# Reading a minibinder's interface with YoeB

The surface we are covering on the bacterial endoribonuclease YoeB is a patch of largely hydrophobic strands, bordered by an acidic stretch of helix and by loops bearing tyrosines and lysines. A 93-residue minibinder meets it mainly through two helices. Every structure and outcome here comes from a predictive model, with no binding measured.

Target sequence: MPIDFLDEAWEEYIAWQNEDRKTVKRINHIILSINRDGLDKGLGRPEHLKYQDGWSSRINSKDRLVYAMKDSHLIIVACKNHYK

Starting binder: MREFEITINYYDIKTKKKIRLVFYVTSEKQTGDPIPEELVKRLKAVIKDLSYADKDDVERKLKYTAAITLVLNKNVLPSTLKVKVKLVEETNQ

Backbone model:
Amino acid sequence: MPIDFLDEAWEEYIAWQNEDRKTVKRINHIILSINRDGLDKGLGRPEHLKYQDGWSSRINSKDRLVYAMKDSHLIIVACKNHYK
Amino acid sequence: MREFEITINYYDIKTKKKIRLVFYVTSEKQTGDPIPEELVKRLKAVIKDLSYADKDDVERKLKYTAAITLVLNKNVLPSTLKVKVKLVEETNQ
């Protein structure tokens, strides 16, 4: 399954590599679990977003992975800060 | 009542044009290229539900709502999508 990071999500992902490699590993495990099990069954207690056709999975207490699916591509919208 | 300015830029794959627009969620004023009506509906729903939320939370939710709605559009090139949101007016009415 191809993965596309939106520009800001990519910057957040790169920043994690310099700040906390454990968080990068967690993000990677969530992404792999989405690929294996589907949008709603991966790691991080995925929740469907209220106002849009996308998902949020928990990275840690403060941060969420926000993503959507387009034409069999997983689109990463954000990987830092809580999306309420 | 709060007013949020949303600035959107992206490349339209089908028309091969750069799209640039500014939209004000509460007043529904807009400049530049037209904003999709479906996006307007989603943005207004966010504002309605979050009238008491902190401005930073509202800005983030508006931003991600616009980003996801647009990236799911067939004609948006995802790597070109820029969305900025900021509070521009707060009045008590």

Each trial makes swaps in the parent sequence, the best binder so far, and is compared with it.

## Trial 1

Q: Binder Asp49 touches YoeB's Lys50 and Tyr51, Lys61 its Tyr83 and Lys84, and Val71 its Lys70 and Ile75; Lys74 grazes its Lys70. What happens with glutamate in place of Asp49, methionine in place of Lys61, lysine in place of Val71 and leucine in place of Lys74?

A: A large predicted loss, with no reliable placement of the binder. Charge beside target Ile75 may be costly, but no swap is isolated.

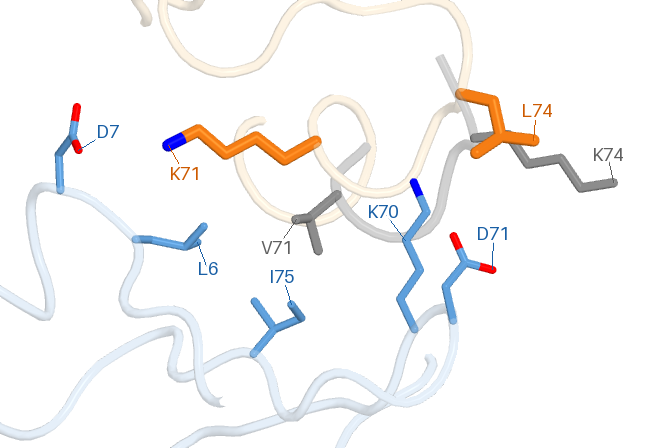
Lysine at 71 and leucine at 74 near target Lys70 and Ile75, with old side chains gray, new ones orange and target residues blue. Throughout, dashed lines are the polar contacts of just the one model drawn; the text follows the consensus of the predictions, so the two can differ.

## Trial 2

Q: Lys61 lies against target Tyr83 and Lys84, and Val76's backbone hydrogen-bonds to target Lys70. What about arginine in place of Lys61 and glutamate in place of Val76?

A: Predicted binding holds steady. Arg61 meets target Tyr51 and Tyr83, while Glu76 only brushes target Lys70, suggesting the old contacts are dispensable.

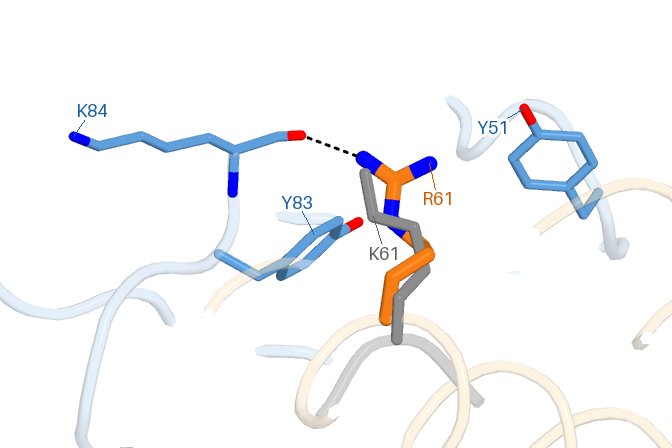
Arginine in place of Lys61, with target Tyr51, Tyr83 and Lys84.

## Trial 3

Q: Asp49 forms a salt bridge with target Lys50, and Lys74 grazes target Lys70. How do serine in place of Asp49 and arginine in place of Lys74 fare?

A: About the same, by the model. Ser49 loses the bridge but still hydrogen-bonds to target Tyr51, which may suffice. Arg74's backbone bonds to target Lys70 as Asn73 and Val76 let go.

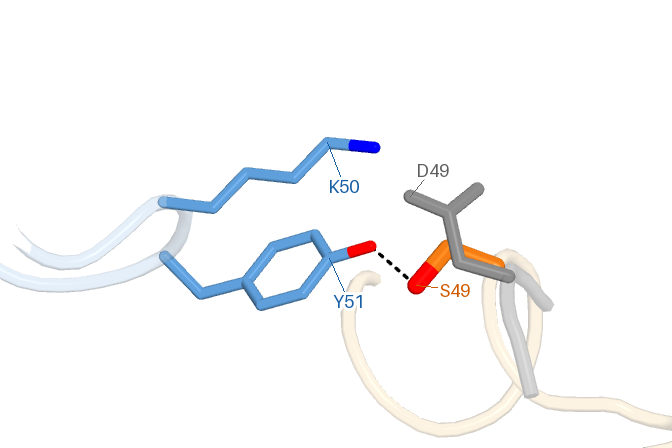
Serine in place of Asp49, with target Lys50 and Tyr51.

## Trial 4

Q: Val71 rests on target Ile75, its backbone bonded to target Lys70. What does tryptophan in place of Val71 do?

A: The prediction hardly moves. The ring spreads over YoeB's Ala68, Met69, Lys70, His73 and Ile75, so broader contact need not bring a predicted gain.

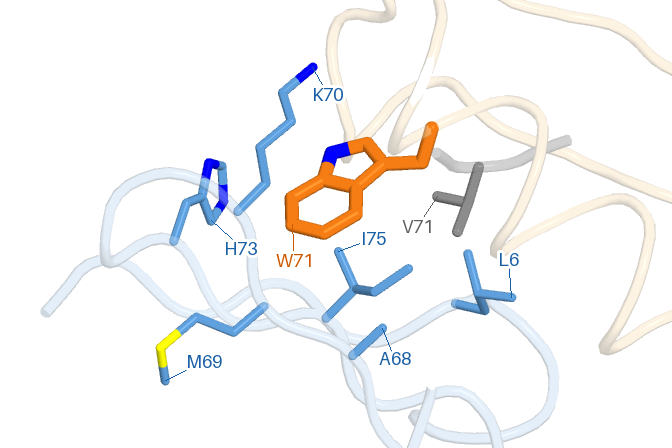
Tryptophan in place of Val71, with target Ala68, Met69, Lys70, His73 and Ile75.

## Trial 5

Q: Val46 touches YoeB's Tyr51, Arg60 its His82 backbone, and Ile68 its Gln52 and Val77; Pro78 skims its Leu6 and Lys70. What follows from methionine in place of Val46, glutamine in place of both Arg60 and Ile68, and isoleucine in place of Pro78?

A: This variant is far less likely to bind, by the model, and has no dependable pose. Polar glutamine may suit target Val77 poorly, though any of the swaps could contribute.

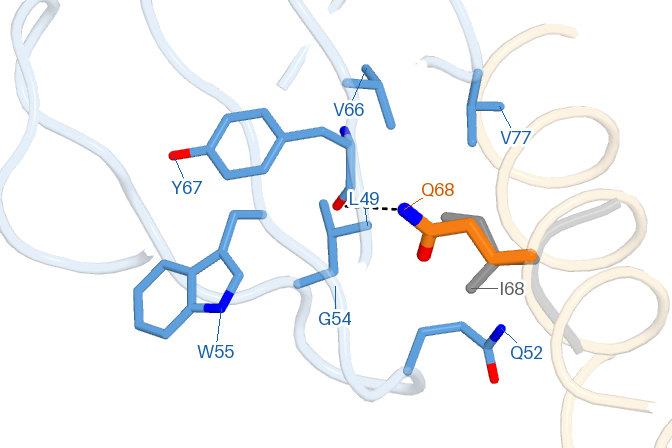
Glutamine in place of Ile68, with target Gln52, Val66 and Val77.

## Trial 6

Q: Lys61 contacts YoeB's Tyr83 and Lys84, hydrogen-bonding to the latter's backbone. What about serine in place of Lys61?

A: Predicted binding is essentially unchanged. Serine scarcely reaches target Tyr51 and Tyr83, so lysine's contacts probably contribute little.

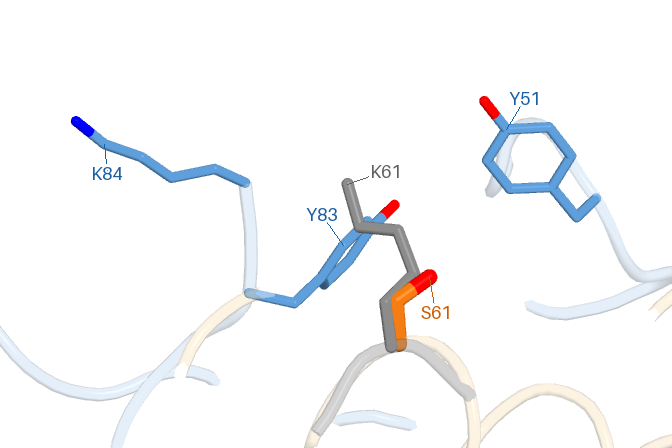
Serine in place of Lys61, with target Tyr51, Tyr83 and Lys84.

## Trial 7

Q: Lys63 forms a salt bridge with target Glu8. How does glutamine in place of Lys63 fare?

A: The model sees little difference. The bridge goes, as does Arg60's hydrogen bond to target His82. Such polar pairs compete with water, which may limit their value.

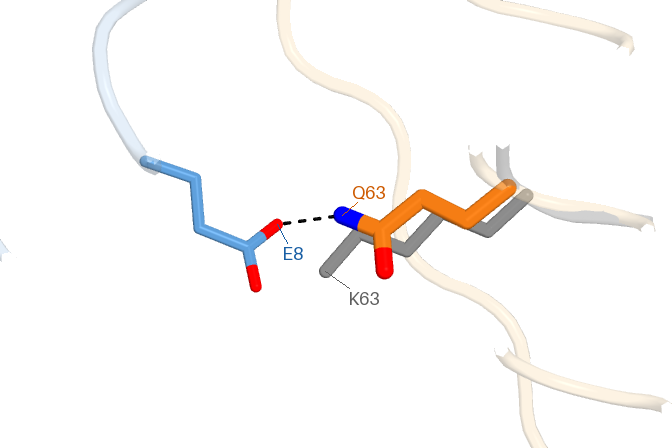
Glutamine in place of Lys63, with target Glu8.

## Trial 8

Q: Return to Val71, against target Ile75 and bonded to target Lys70. What does leucine in place of Val71 do?

A: It is predicted to bind more weakly. Leucine keeps both contacts and adds target Leu6. Arg60's bond to target His82 disappears, but that was harmless in trial 7, so the contacts leave this result unexplained.

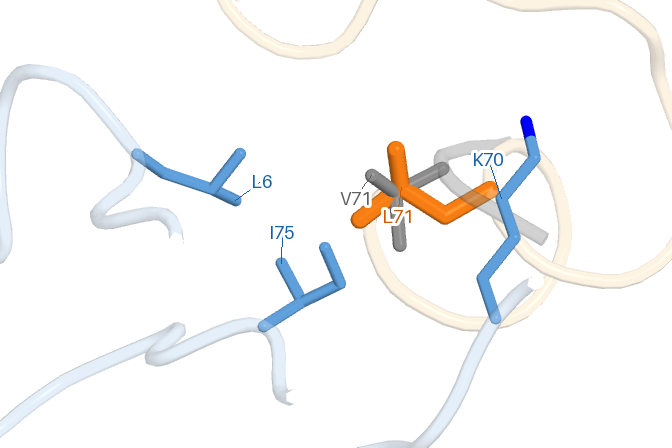
Leucine in place of Val71, with target Leu6, Lys70 and Ile75.

## Trial 9

Q: Asp57 has no lasting contact with YoeB. What happens with leucine in place of Asp57?

A: The prediction stays level. Leucine merely grazes target Tyr83 and Lys84, probably too lightly to matter, while Lys61 gains a bond to that tyrosine's backbone.

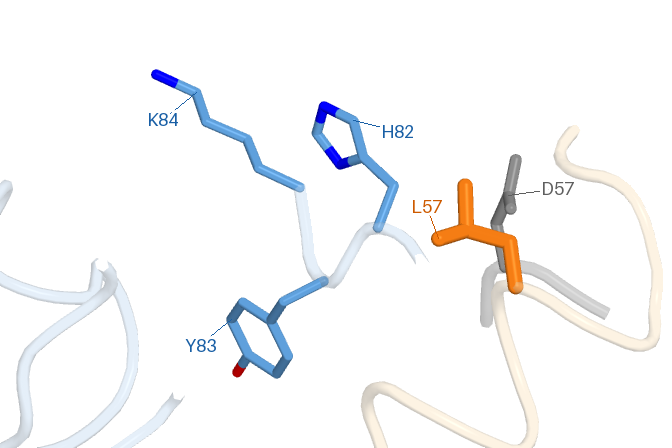
Leucine in place of Asp57, with target His82, Tyr83 and Lys84.

## Trial 10

Q: Thr65 hydrogen-bonds to target Gln52. What about histidine in place of Thr65?

A: Neither a predicted gain nor a loss. Histidine touches target Tyr51 and bonds to target Gln52 through side chain and backbone, perhaps only repaying the cost of burying a polar ring. The starting binder remains the parent sequence.

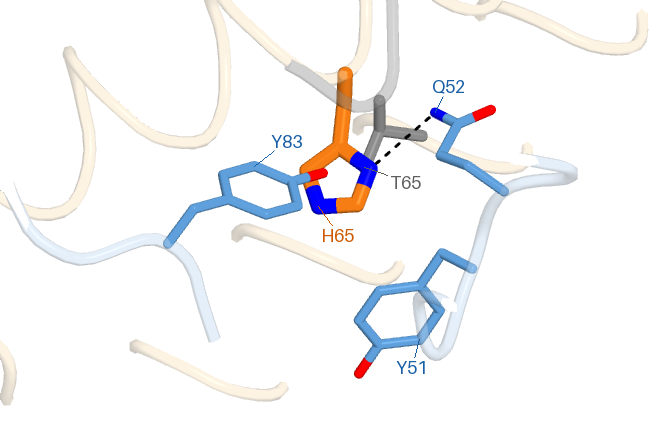
Histidine in place of Thr65, with target Tyr51, Gln52 and Tyr83.

## Trial 11

Q: Binder Ile8 makes no regular contact with YoeB, and Lys82 pairs with target Asp7. How do valine in place of Ile8 and arginine in place of Lys82 fare?

A: A large predicted gain, and both enter the parent sequence. Arg82 forms salt bridges with YoeB's Asp7, Glu8 and Glu11, while Pro78 settles against its Asp4 and Leu81 against its Leu6. Arginine's broad charged group plausibly suits this acidic cluster, although neither swap is tested alone.

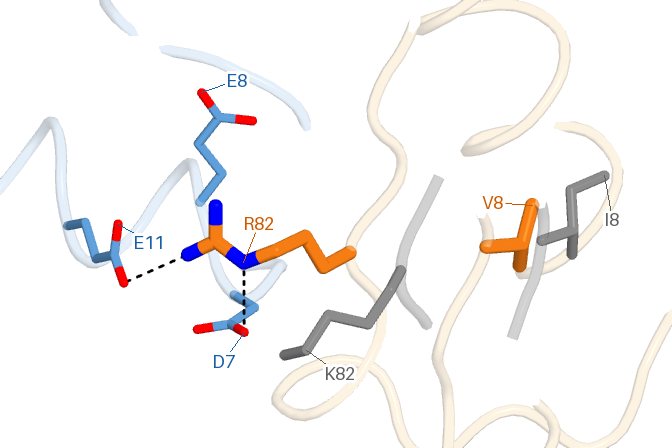
Arginine at 82 and valine at 8, with target Asp7, Glu8 and Glu11.

## Trial 12

Q: Ser79, in a binder loop, brushes target Phe5 and Asp7. What does methionine in place of Ser79 do?

A: The variant is predicted to bind more weakly. Methionine reaches target Phe5 and Trp10, while Arg82 loses its bridge to target Glu8. The added bulk may strain the loop.

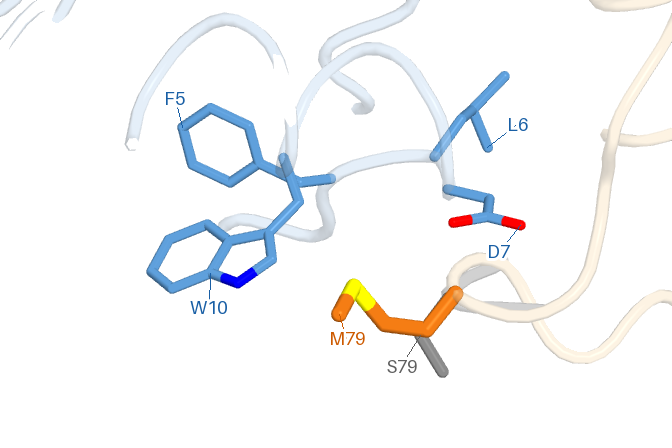
Methionine in place of Ser79, with target Phe5, Asp7 and Trp10.

## Trial 13

Q: Leu81 leans on target Leu6 and shares a backbone hydrogen bond with target Asp7. What about phenylalanine in place of Leu81?

A: It is predicted to bind more tightly and is carried forward. Both contacts persist, and Val71 now also meets target Leu6, so the ring may fill this hydrophobic spot better. Arg82 again loses its bridge to target Glu8, so that alone is unlikely to explain trial 12.

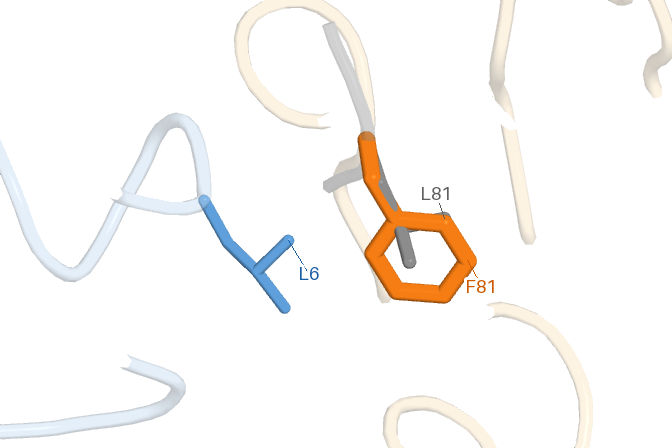
Phenylalanine in place of Leu81, with target Leu6.

## Trial 14

Q: Ala45 touches target Tyr51 and Lys61 target Tyr83; binder Thr7 and Ala53 lack stable target contacts. What follows from isoleucine in place of Thr7, lysine in place of Ala45, serine in place of Ala53 and glutamate in place of Lys61?

A: A predicted gain, and all four join the parent sequence. Lys45 and Glu61 both lie against YoeB's Tyr51, and its Tyr83 gains binder Asp56 while losing Tyr64. Better enclosure of target Tyr51 may help, but the credit belongs to the group.

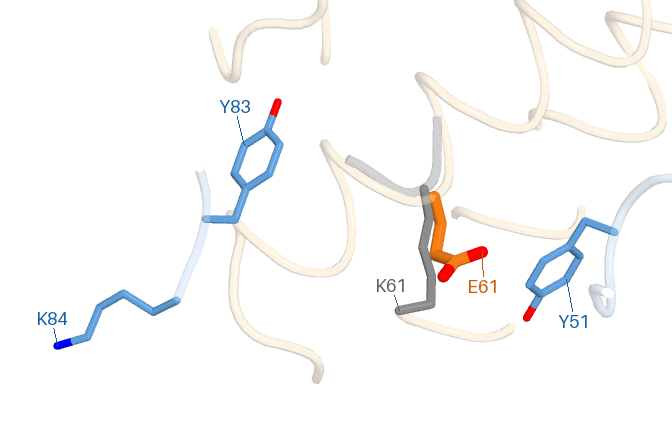
Glutamate in place of Lys61, with target Tyr51, Tyr83 and Lys84.

## Trial 15

Q: Binder Leu50 skims target Tyr51, and Glu59 rests on target Tyr83. What happens with alanine in place of Leu50 and asparagine in place of Glu59?

A: A large predicted loss. Neither new residue holds a contact, Asp49 loses its bridge to target Lys50, and Asp56 leaves target Tyr83. Together the swaps may unsettle both helices.

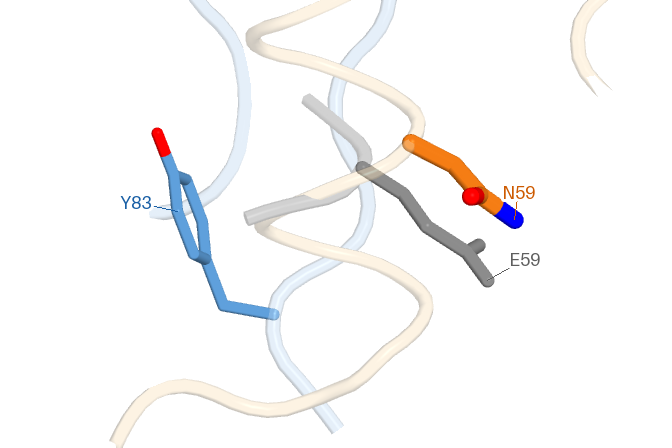
Asparagine in place of Glu59, with target Tyr83.

## Trial 16

Q: Asp56 sits against target Tyr83. How does phenylalanine in place of Asp56 fare?

A: Predicted binding is much the same, so aspartate stays. Phenylalanine touches the same tyrosine, and a ring apparently offers nothing extra here.

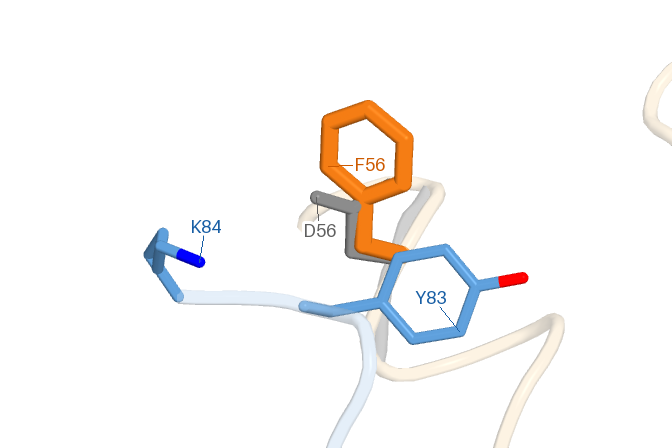
Phenylalanine in place of Asp56, with target Tyr83 and Lys84.

## Trial 17

Q: Tyr64 covers YoeB's Val66 and Ala78, and Phe81 contacts its Leu6 and Asp7. What about asparagine in place of Tyr64 and tyrosine in place of Phe81?

A: This binder is predicted to bind far more weakly. Asn64 keeps target Val66 but loses target Ala78, while Tyr81 retains phenylalanine's contacts. Reduced hydrophobic cover is a likely cause, though the new hydroxyl could also matter.

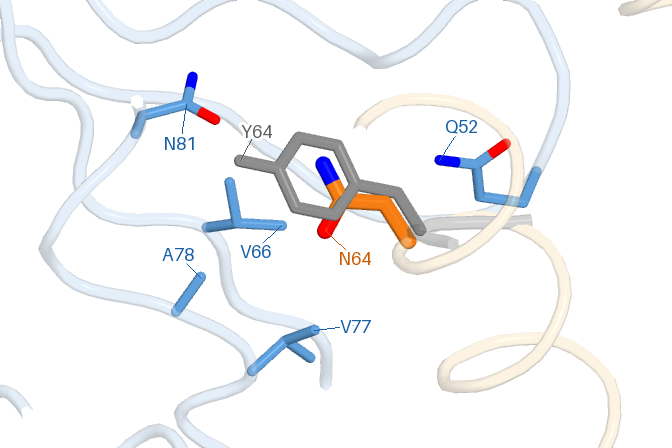
Asparagine in place of Tyr64, with target Val66, Val77 and Ala78.

## Trial 18

Q: Asp56 and Arg60 touch YoeB's Tyr83, and Leu72 its Asp53 and Lys70; Asn75 grazes that lysine. What follows from asparagine in place of Asp56, glycine in place of Arg60, valine in place of Leu72 and tyrosine in place of Asn75?

A: Binding is far less likely, by the model, which finds no convincing pose. Glycine and valine may weaken the second helix, but the four effects cannot be separated.

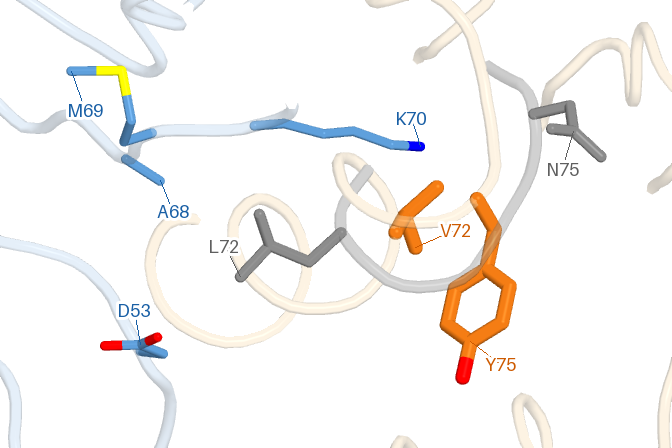
Valine at 72 and tyrosine at 75, laid onto the parent sequence's pose, with target Asp53, Ala68, Met69 and Lys70.

## What YoeB wants from a binder

The best design comes from trial 14, also carries the swaps of trials 11 and 13, and is predicted to bind far more tightly than the start.

Final binder: MREFEIIVNYYDIKTKKKIRLVFYVTSEKQTGDPIPEELVKRLKKVIKDLSYSDKDDVERELKYTAAITLVLNKNVLPSTFRVKVKLVEETNQ

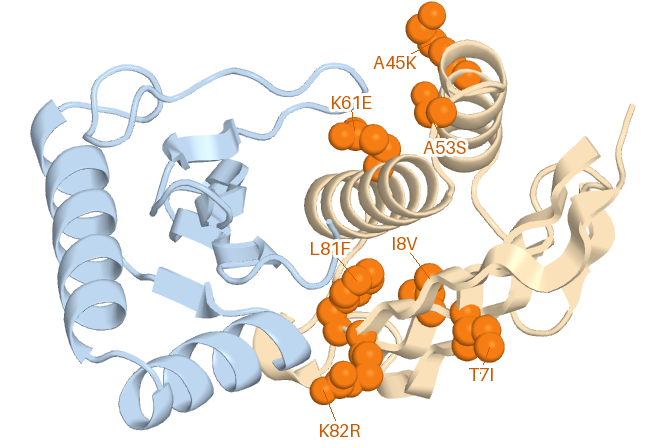
The final complex, with YoeB pale blue, the binder pale orange and side chains that differ from the start as orange spheres.

The predictions favor arginine at binder position 82, facing YoeB's Asp7, Glu8 and Glu11, and phenylalanine at 81 against its Leu6. They appear to favor hydrophobic cover of the target's strands by Tyr64, Ile68 and Val71, with Leu72 alongside. Binder Lys45, Val46, Asp49 and Glu61 surround target Tyr51, while Asp56, Glu59 and Arg60 meet target Tyr83.

Binder positions 49, 56, 57, 61, 63 and 65 tolerate different chemistry. The predictions disfavor leucine at 71 and methionine at 79, despite their added contacts. They also disfavor combinations that put polar amides at 64 or 68, trim Leu50 and Glu59, or bring glycine and valine into the second helix, although those lessons rest on grouped swaps.